# Substitutions in a minibinder against the core-binding domain of a phage integrase

The target is the core-binding (CB) domain of a Mycobacterium phage integrase.

Target sequence: ITVEEYTKKWIAERDLAGGTKDLYSTHARKRIYPVLGDTPVAEMTPALVRAWWAGMGKQYPTARRHAYNVLRAVMNTAV

Starting binder sequence: QEEEREKEKKRIVKETRKEMDKLKAKMKKKGVSDEKIERLELKIGAIEVLREDDPDSSIRELRSPSKHYLGIARRILAAA

The predicted pose of the binder on its target:
Amino acid sequence: ITVEEYTKKWIAERDLAGGTKDLYSTHARKRIYPVLGDTPVAEMTPALVRAWWAGMGKQYPTARRHAYNVLRAVMNTAV
Amino acid sequence: QEEEREKEKKRIVKETRKEMDKLKAKMKKKGVSDEKIERLELKIGAIEVLREDDPDSSIRELRSPSKHYLGIARRILAAA
């Protein structure tokens, strides 16, 4: 299962308000899936996350931080 | 010592960029979607930024993601 497939399932299965699900989906689609989405969950490494983090740059620090928080929450359940 | 490490980091990123651009050109000829090709550009760009912005990164921290993304690109080309 890829990061994109798992993240979509994870968001759908959360007992969260619809606005929160929309926010998570937006951060994932814009900032997670282009770089990490086609990586199998089992192949995720700290090095891939570090490259992904660096590649977002520092121009939008709030959005960068939110995207990281979404990825971290998702990956914690995939342990 | 440190000079050798930085030279090797630069070599890894440069060679990865060169190979990725070759694979992307082949994908365009085979009609692979612009979206898939653009996502590969974002991947190699992230590695280039990591080398530029994180001097504490190791050779492995550049090599491992580089090999991973080239593998993805090769799979996309093979499926086309």

All structures and outcomes described here are computed predictions, plausible but untested by experiment.

## Step 1: Ala46Lys and Tyr69Phe

The starting design is the first incumbent, or running best. Its Ala46, on helix 2, grazes target Ala51 and Gly55, while Tyr69, on helix 3, rests against target Leu48. Substituting lysine and phenylalanine, respectively, is predicted to be harmful. No reliable binding pose emerges. Crowding at position 46 or loss of the tyrosine hydroxyl could be responsible.

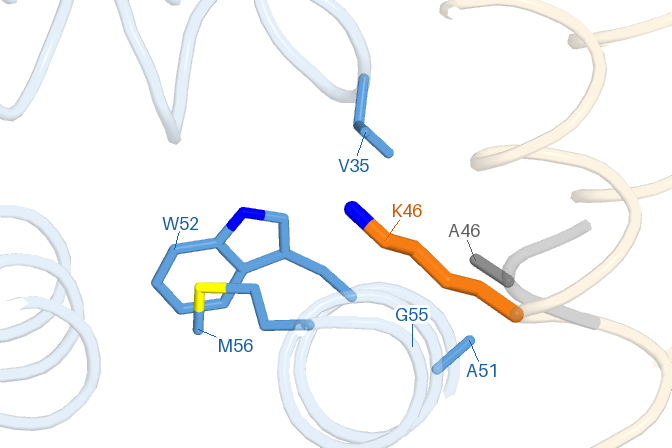
Ala46Lys, with the old side chain gray, the new one orange, and target Val35, Ala51, Trp52 and Gly55 blue. Throughout, dashed lines are the polar contacts of just the one model drawn; the text goes by what most predictions agree on, which may be fewer bonds.

## Step 2: Arg39Glu

Binder Arg39, on helix 2, forms a salt bridge with target Glu4 and lies against Pro34. Glutamate here is expected to reduce affinity. The variant cannot be placed with confidence, probably because the reversed charge turns attraction to Glu4 into repulsion.

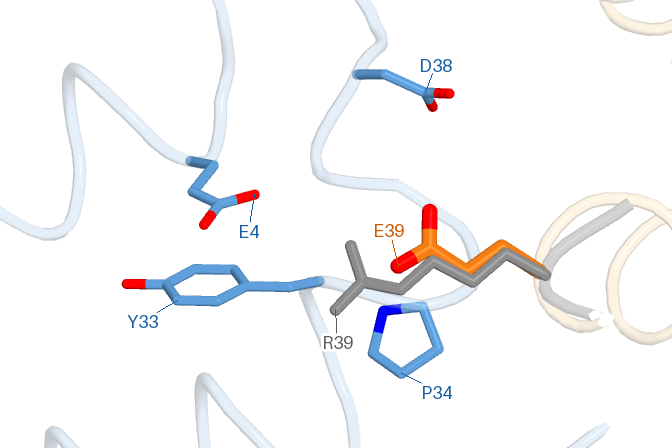
Arg39Glu, overlaid on the earlier design's pose, with target Glu4, Tyr33, Pro34 and Asp38.

## Step 3: Pro65Glu

Glutamate replaces binder Pro65, a helix 3 residue touching target Ala47. The substitution is predicted to diminish binding. The pose becomes uncertain, and a carboxylate may be poorly suited to the nonpolar surface around Ala47.

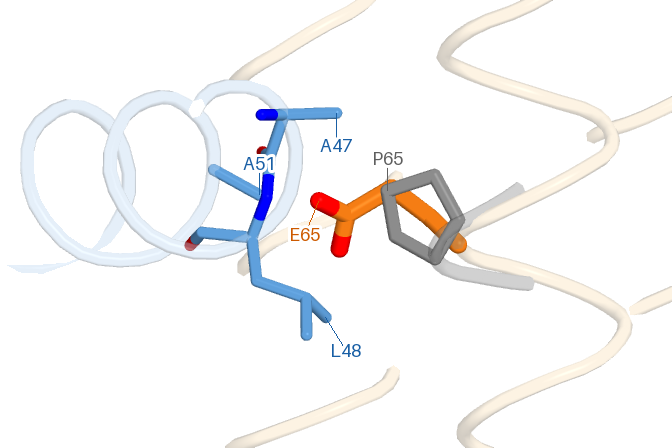
Pro65Glu, overlaid on the earlier pose, with target Ala47, Leu48 and Ala51.

## Step 4: Ala46Met and Glu61Phe

Binder Ala46 lightly touches target Ala51 and Gly55, and Glu61, on helix 3, lies along target Arg50 in a salt bridge. Changing them to methionine and phenylalanine is expected to reduce affinity. With no dependable pose, the cost of extra bulk cannot be separated from that of removing the charge pair.

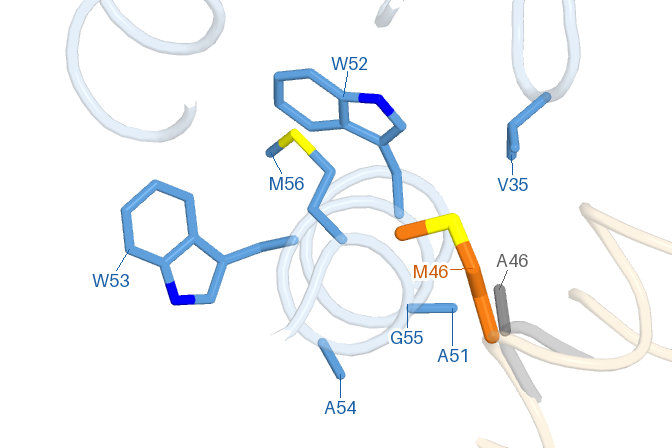
Ala46Met, overlaid on the earlier pose, near target Val35, Ala51, Trp52 and Gly55.

## Step 5: Leu50Arg

On binder helix 2, Leu50 covers target Arg50, Ala51 and Ala54. Arginine in its place is predicted to be harmful, and the starting design remains the incumbent. The complex is poorly defined, plausibly because a positive charge now faces the target's own arginine and a nonpolar patch.

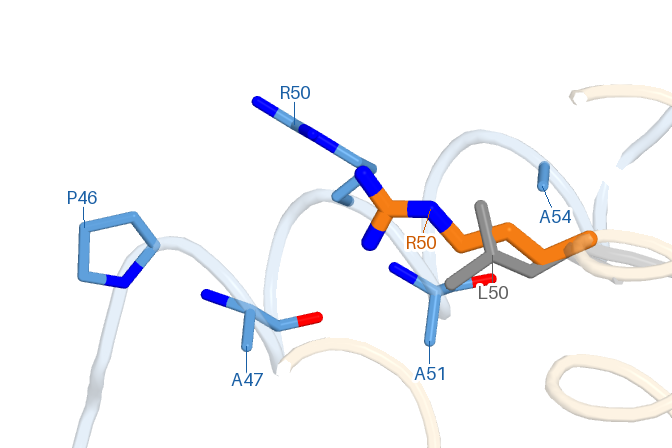
Binder Leu50Arg, overlaid on the earlier pose, with target Arg50, Ala51 and Ala54.

## Step 6: Val49Lys

Binder Val49, on helix 2, sits against Ala54 and Gly55 toward the end of a target helix. Lysine is predicted to boost binding greatly, and this variant becomes the incumbent. Lys49 touches the same residues, so the contacts do not explain the gain. Its charge may suit the partially negative C-terminal end of that helix.

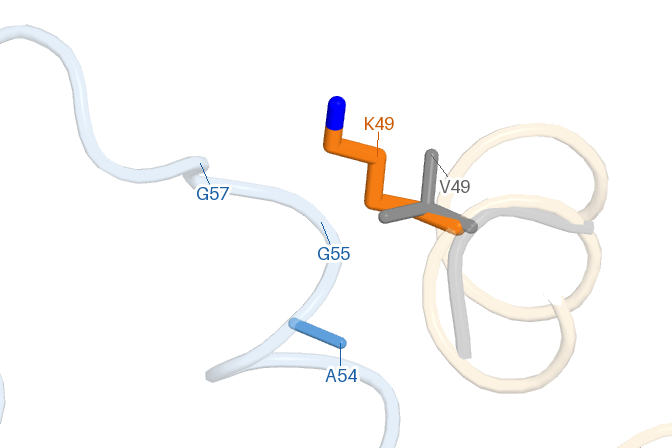
Val49Lys beside target Ala54, Gly55 and Gly57.

## Step 7: Leu50Gln

With Lys49 carried forward, glutamine replaces binder Leu50 over target Arg50, Ala51 and Ala54. This is expected to reduce affinity sharply, and no trustworthy pose results. Since neutral and charged polar replacements both fare badly, loss of hydrophobic packing is a likelier common cause than repulsion alone.

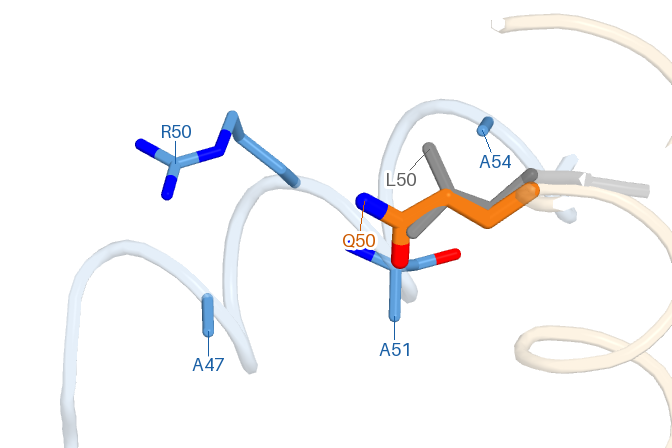
Binder Leu50Gln with target Ala47, Arg50, Ala51 and Ala54.

## Step 8: Leu42Tyr and Asp54Ser

Binder Leu42, on helix 2, contacts target Pro34, and binder Asp54, in a loop, forms a salt bridge with target Arg50. Tyrosine and serine at these positions are together predicted to be helpful, and both enter the incumbent.

Tyr42 stays against Pro34, whereas Ser54 has no lasting target contact. Binder Arg39 gains packing with target Tyr33 and a salt bridge with Asp38, against which binder Lys43 also settles. Elsewhere, binder Leu50 and Glu61 lose their packing against target Arg50, and binder Pro65 leaves target Ala47. Aromatic rings often pair well with proline, but neither substitution can be credited alone.

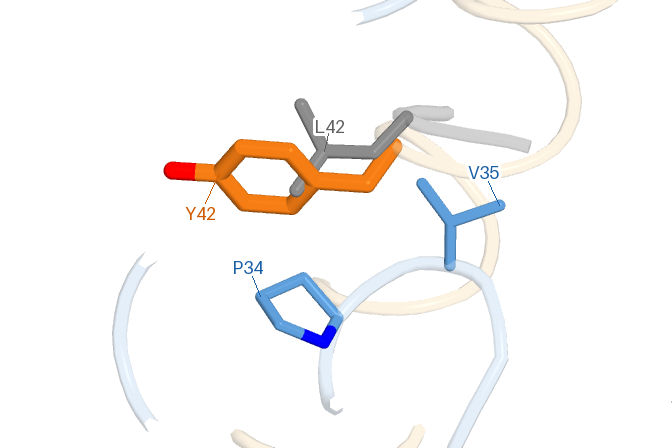
Leu42Tyr beside target Pro34 and Val35.

## Step 9: Tyr69His and Ile72Ser

On binder helix 3, Tyr69 touches target Val35 and Leu48, and Ile72 leans on target Asp38. Replacing them with histidine and serine is predicted to diminish binding severely. The binder has no convincing placement. Both new side chains are smaller and more polar, which suggests a loss of nonpolar packing at either position or both.

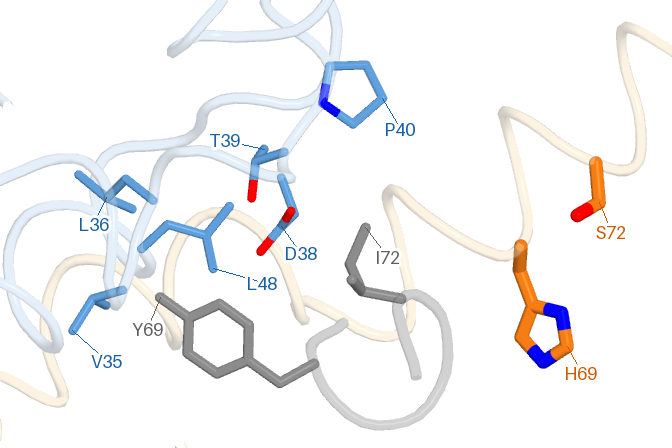
Tyr69His and Ile72Ser, overlaid on the earlier pose, with target Val35, Asp38, Thr39 and Leu48.

## Step 10: Pro65Leu

In the incumbent, Pro65 rests on target Ala51. Leucine is expected to enhance affinity and is carried forward.

Leu65 spans target Ala47, Leu48 and Ala51. Binder Ala46 now meets target Ala51, while target Arg50 regains packing with binder Leu50 and forms a salt bridge with binder Asp56. Packing between binder Tyr69 and target Val35 is lost, as is a salt bridge between binder Arg75 and target Glu43. Leucine probably fills this nonpolar patch better than proline, without the charge that glutamate brings.

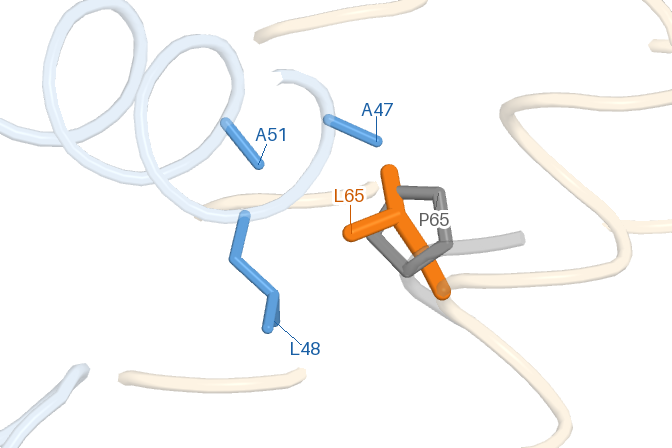
Pro65Leu with target Ala47, Leu48 and Ala51.

## Step 11: Tyr42Ile

Binder Tyr42, which lies against target Pro34, becomes isoleucine. The change is predicted to be harmful. Ile42 still reaches Pro34, but binder Ala46 loses contact with target Val35. A flat ring may cover the proline better than a branched aliphatic chain does.

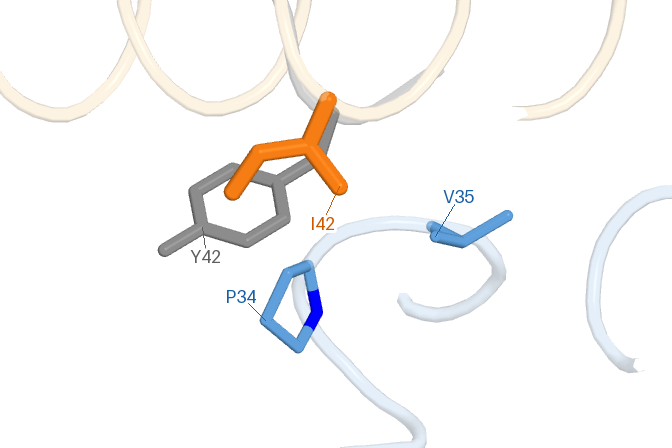
Tyr42Ile beside target Pro34 and Val35.

## Step 12: Ala46Val and His68Trp

Binder Ala46 fits against target Val35 and Ala51. Binder His68, on helix 3, hydrogen-bonds to target Thr39 and contacts Thr39, Glu43 and Leu48. Introducing valine and tryptophan, respectively, is expected to reduce affinity greatly.

Val46 keeps alanine's partners, while Trp68 retains Glu43 and Leu48 but loses Thr39. Target Asp38 loses its salt bridge with binder Arg39 and its packing with Lys43, and binder Lys49 parts from target Ala54. The missing hydrogen bond, or displacement by either larger residue, could account for the result.

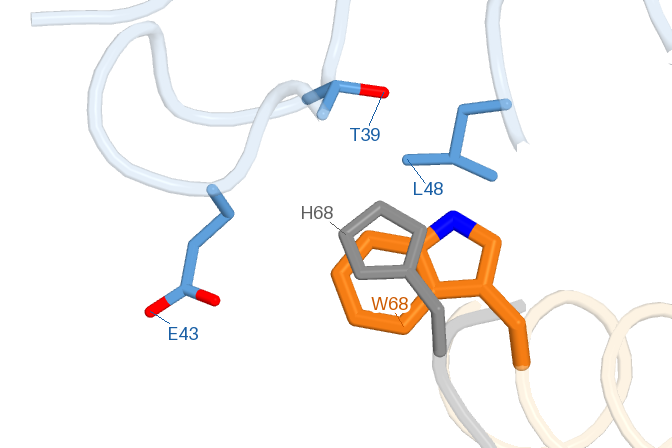
His68Trp with target Thr39, Glu43 and Leu48.

## Step 13: Arg39Met

Binder Arg39 now forms salt bridges with target Glu4 and Asp38 while lying across Tyr33 and Pro34. Methionine is predicted to diminish binding. It only brushes Pro34, and packing also lapses between binder Lys43 and target Asp38, and between binder His68 and target Glu43. A long, flexible chain seems insufficient without the positive charge.

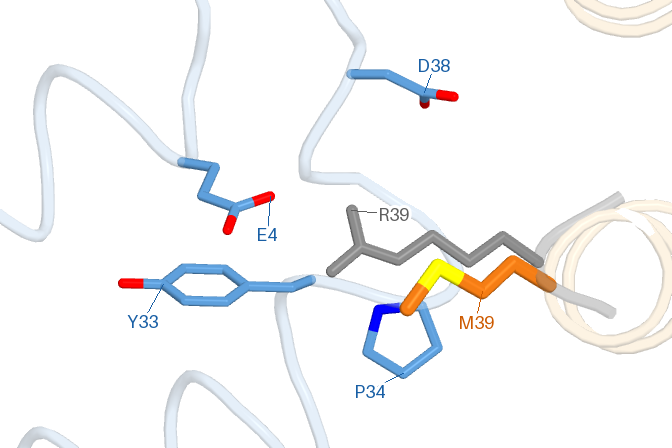
Arg39Met with target Glu4, Tyr33, Pro34 and Asp38.

## Step 14: Leu65Phe

Phenylalanine replaces binder Leu65 on the patch formed by target Ala47, Leu48 and Ala51. The substitution is predicted to be very harmful. The ring touches the same residues, and binder Arg75 regains its salt bridge with target Glu43. However, binder Ala46 loses target Ala51, and binder Leu50 and Asp56 lose target Arg50. These contacts arrived with leucine, so the larger ring may prop the neighboring interface open.

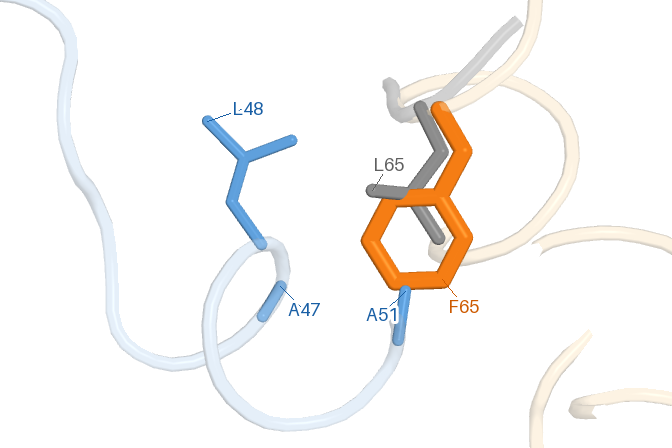
Leu65Phe with target Ala47, Leu48 and Ala51.

## Step 15: Lys43Ile

From binder helix 2, Lys43 hydrogen-bonds to the backbone of target Pro34, lies against Val35 and Asp38, and forms a salt bridge with Asp38. Isoleucine here is expected to reduce affinity substantially.

Ile43 keeps only Val35. Binder Ala46 loses its packing, and the salt bridge from binder Asp56 to target Arg50 breaks. Binder Lys36 and Arg75 pair with target Asp38 and Glu43, respectively, and binder Tyr42 reaches Val35, but these gains apparently cannot replace the polar bonds of Lys43.

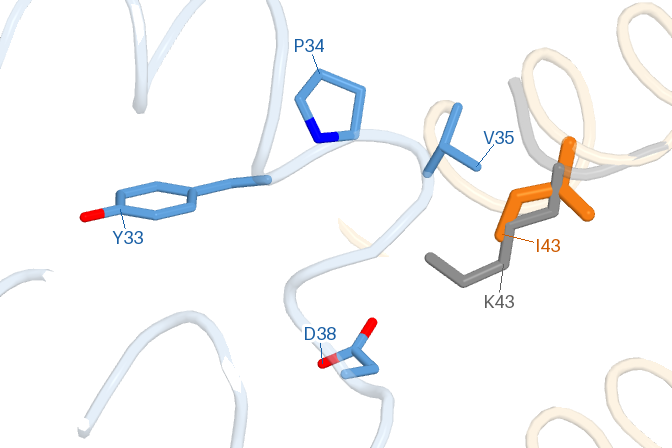
Lys43Ile with target Tyr33, Pro34, Val35 and Asp38.

## Step 16: Glu61Thr and Ile72Val

Binder Glu61 contacts target Ala47 and Arg50, pairing with the latter's charge, and binder Ile72 touches target Asp38. Shortening them to threonine and valine is predicted to diminish binding markedly.

Thr61 scarcely reaches its partners, and Val72 makes no consistent contact. Binder Arg39 loses its salt bridge with Asp38, while binder Lys43 stops packing there and shifts its hydrogen bond from the backbone of target Pro34 to that of Val35. Reach probably matters, although each substitution's share is unknown.

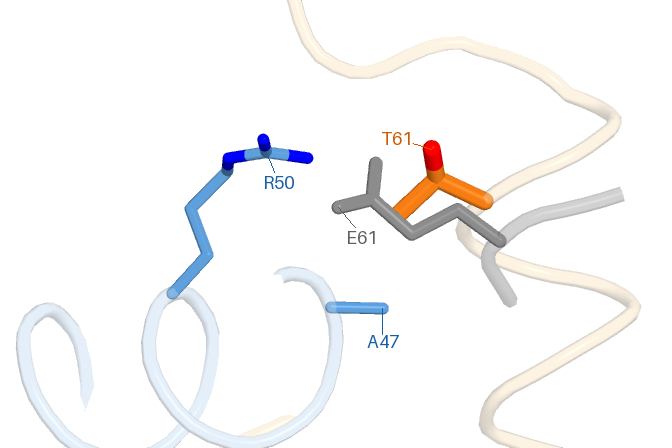
Glu61Thr beside target Ala47 and Arg50.

## Step 17: Lys43Arg

Arginine replaces binder Lys43, which engages the target's Pro34 backbone, Val35 and Asp38. This is predicted to be harmless but to bring no clear benefit, so the incumbent keeps lysine.

Arg43 preserves those interactions and adds a hydrogen bond to the Val35 backbone. Val35 gains packing with binder Tyr69 and loses it with Ala46, and binder His68 leaves target Glu43. Set beside isoleucine, this suggests that the position needs a long, positively charged hydrogen-bond donor.

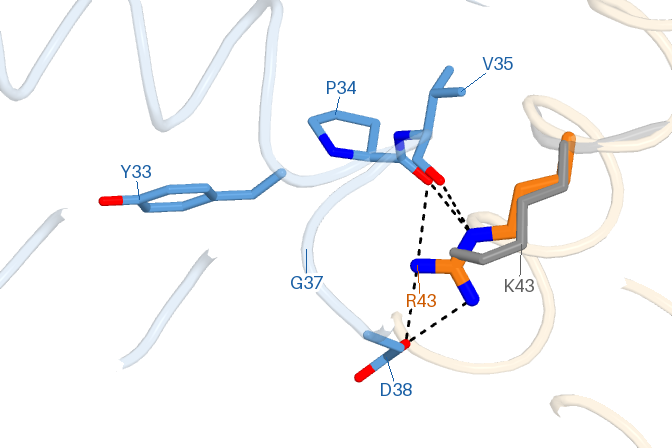
Lys43Arg with target Pro34, Val35, Gly37 and Asp38.

## Step 18: Arg39Leu and Tyr69Met

Binder Arg39 pairs with target Glu4 and Asp38 and covers Tyr33 and Pro34. Binder Tyr69 hydrogen-bonds to the backbone of target Val35 and rests on Leu48. Changing them to leucine and methionine is predicted to be strongly harmful.

Leu39 retains only Pro34, and Met69 only Leu48. Binder Lys43 gains a hydrogen bond to the Val35 backbone but stops packing against Asp38, and binder His68 loses target Glu43. Both substitutions remove polar bonds, and either loss may contribute.

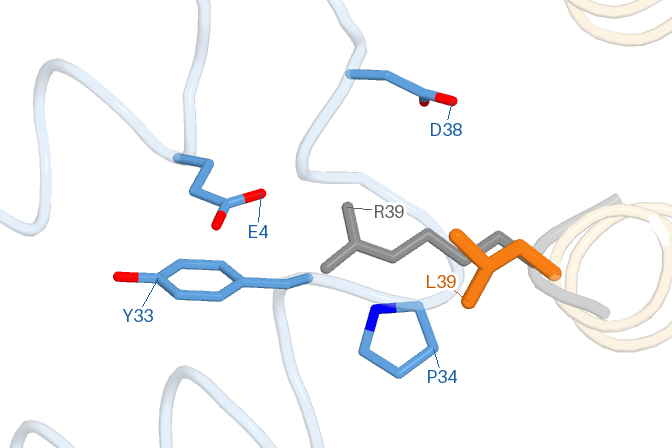
Arg39Leu with target Glu4, Tyr33, Pro34 and Asp38.

## Step 19: Arg39Phe

Phenylalanine takes the place of binder Arg39 among target Glu4, Tyr33, Pro34 and Asp38. It is expected to reduce affinity steeply. No credible pose is obtained. As with the other replacements here, the likely problem is the absence of a positive charge to meet the target's carboxylates.

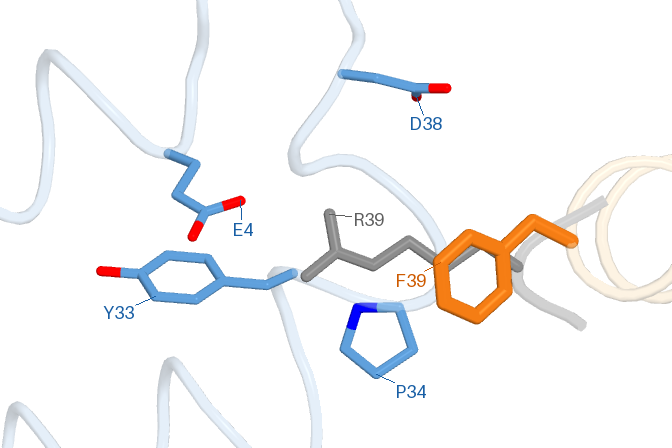
Arg39Phe with target Glu4, Tyr33, Pro34 and Asp38.

## The resulting design and the target's preferences

The best design overall carries Leu42Tyr, Val49Lys, Asp54Ser and Pro65Leu. Together these are expected to enhance affinity greatly over the start, and the interface is predicted with confidence.

Final binder sequence: QEEEREKEKKRIVKETRKEMDKLKAKMKKKGVSDEKIERLEYKIGAIEKLREDSPDSSIRELRSLSKHYLGIARRILAAA

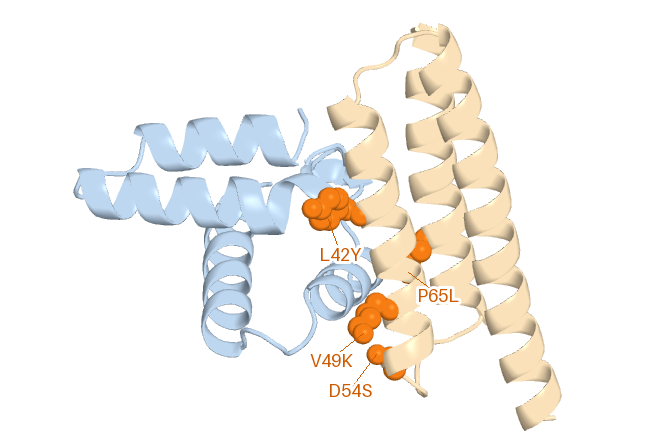
The whole final complex, with the target pale blue, the binder pale orange and side chains that differ from the start as orange spheres.

The predictions favor positive charge facing target Glu4 and Asp38, supplied by arginine at binder position 39 and lysine or arginine at 43. Elsewhere on binder helix 2, they favor tyrosine at 42 against target Pro34, lysine at 49 by target Ala54 and Gly55, and leucine at 50 over target Ala51 and Ala54.

On binder helix 3, a medium-sized aliphatic residue, Leu65, best suits target Ala47, Leu48 and Ala51. The favored design also meets target Arg50 with acidic Asp56 and Glu61, and retains a small Ala46, the hydrogen-bonding rings of His68 and Tyr69, and the nonpolar reach of Ile72. The evidence for these is less direct, resting on modelled contacts or paired substitutions.

The predictions argue against removing the positive charge at binder positions 39 or 43, placing polar residues at 50, or putting glutamate or a bulky ring at 65. Even a side chain that keeps its own contacts can be predicted to weaken binding when its neighbors lose theirs.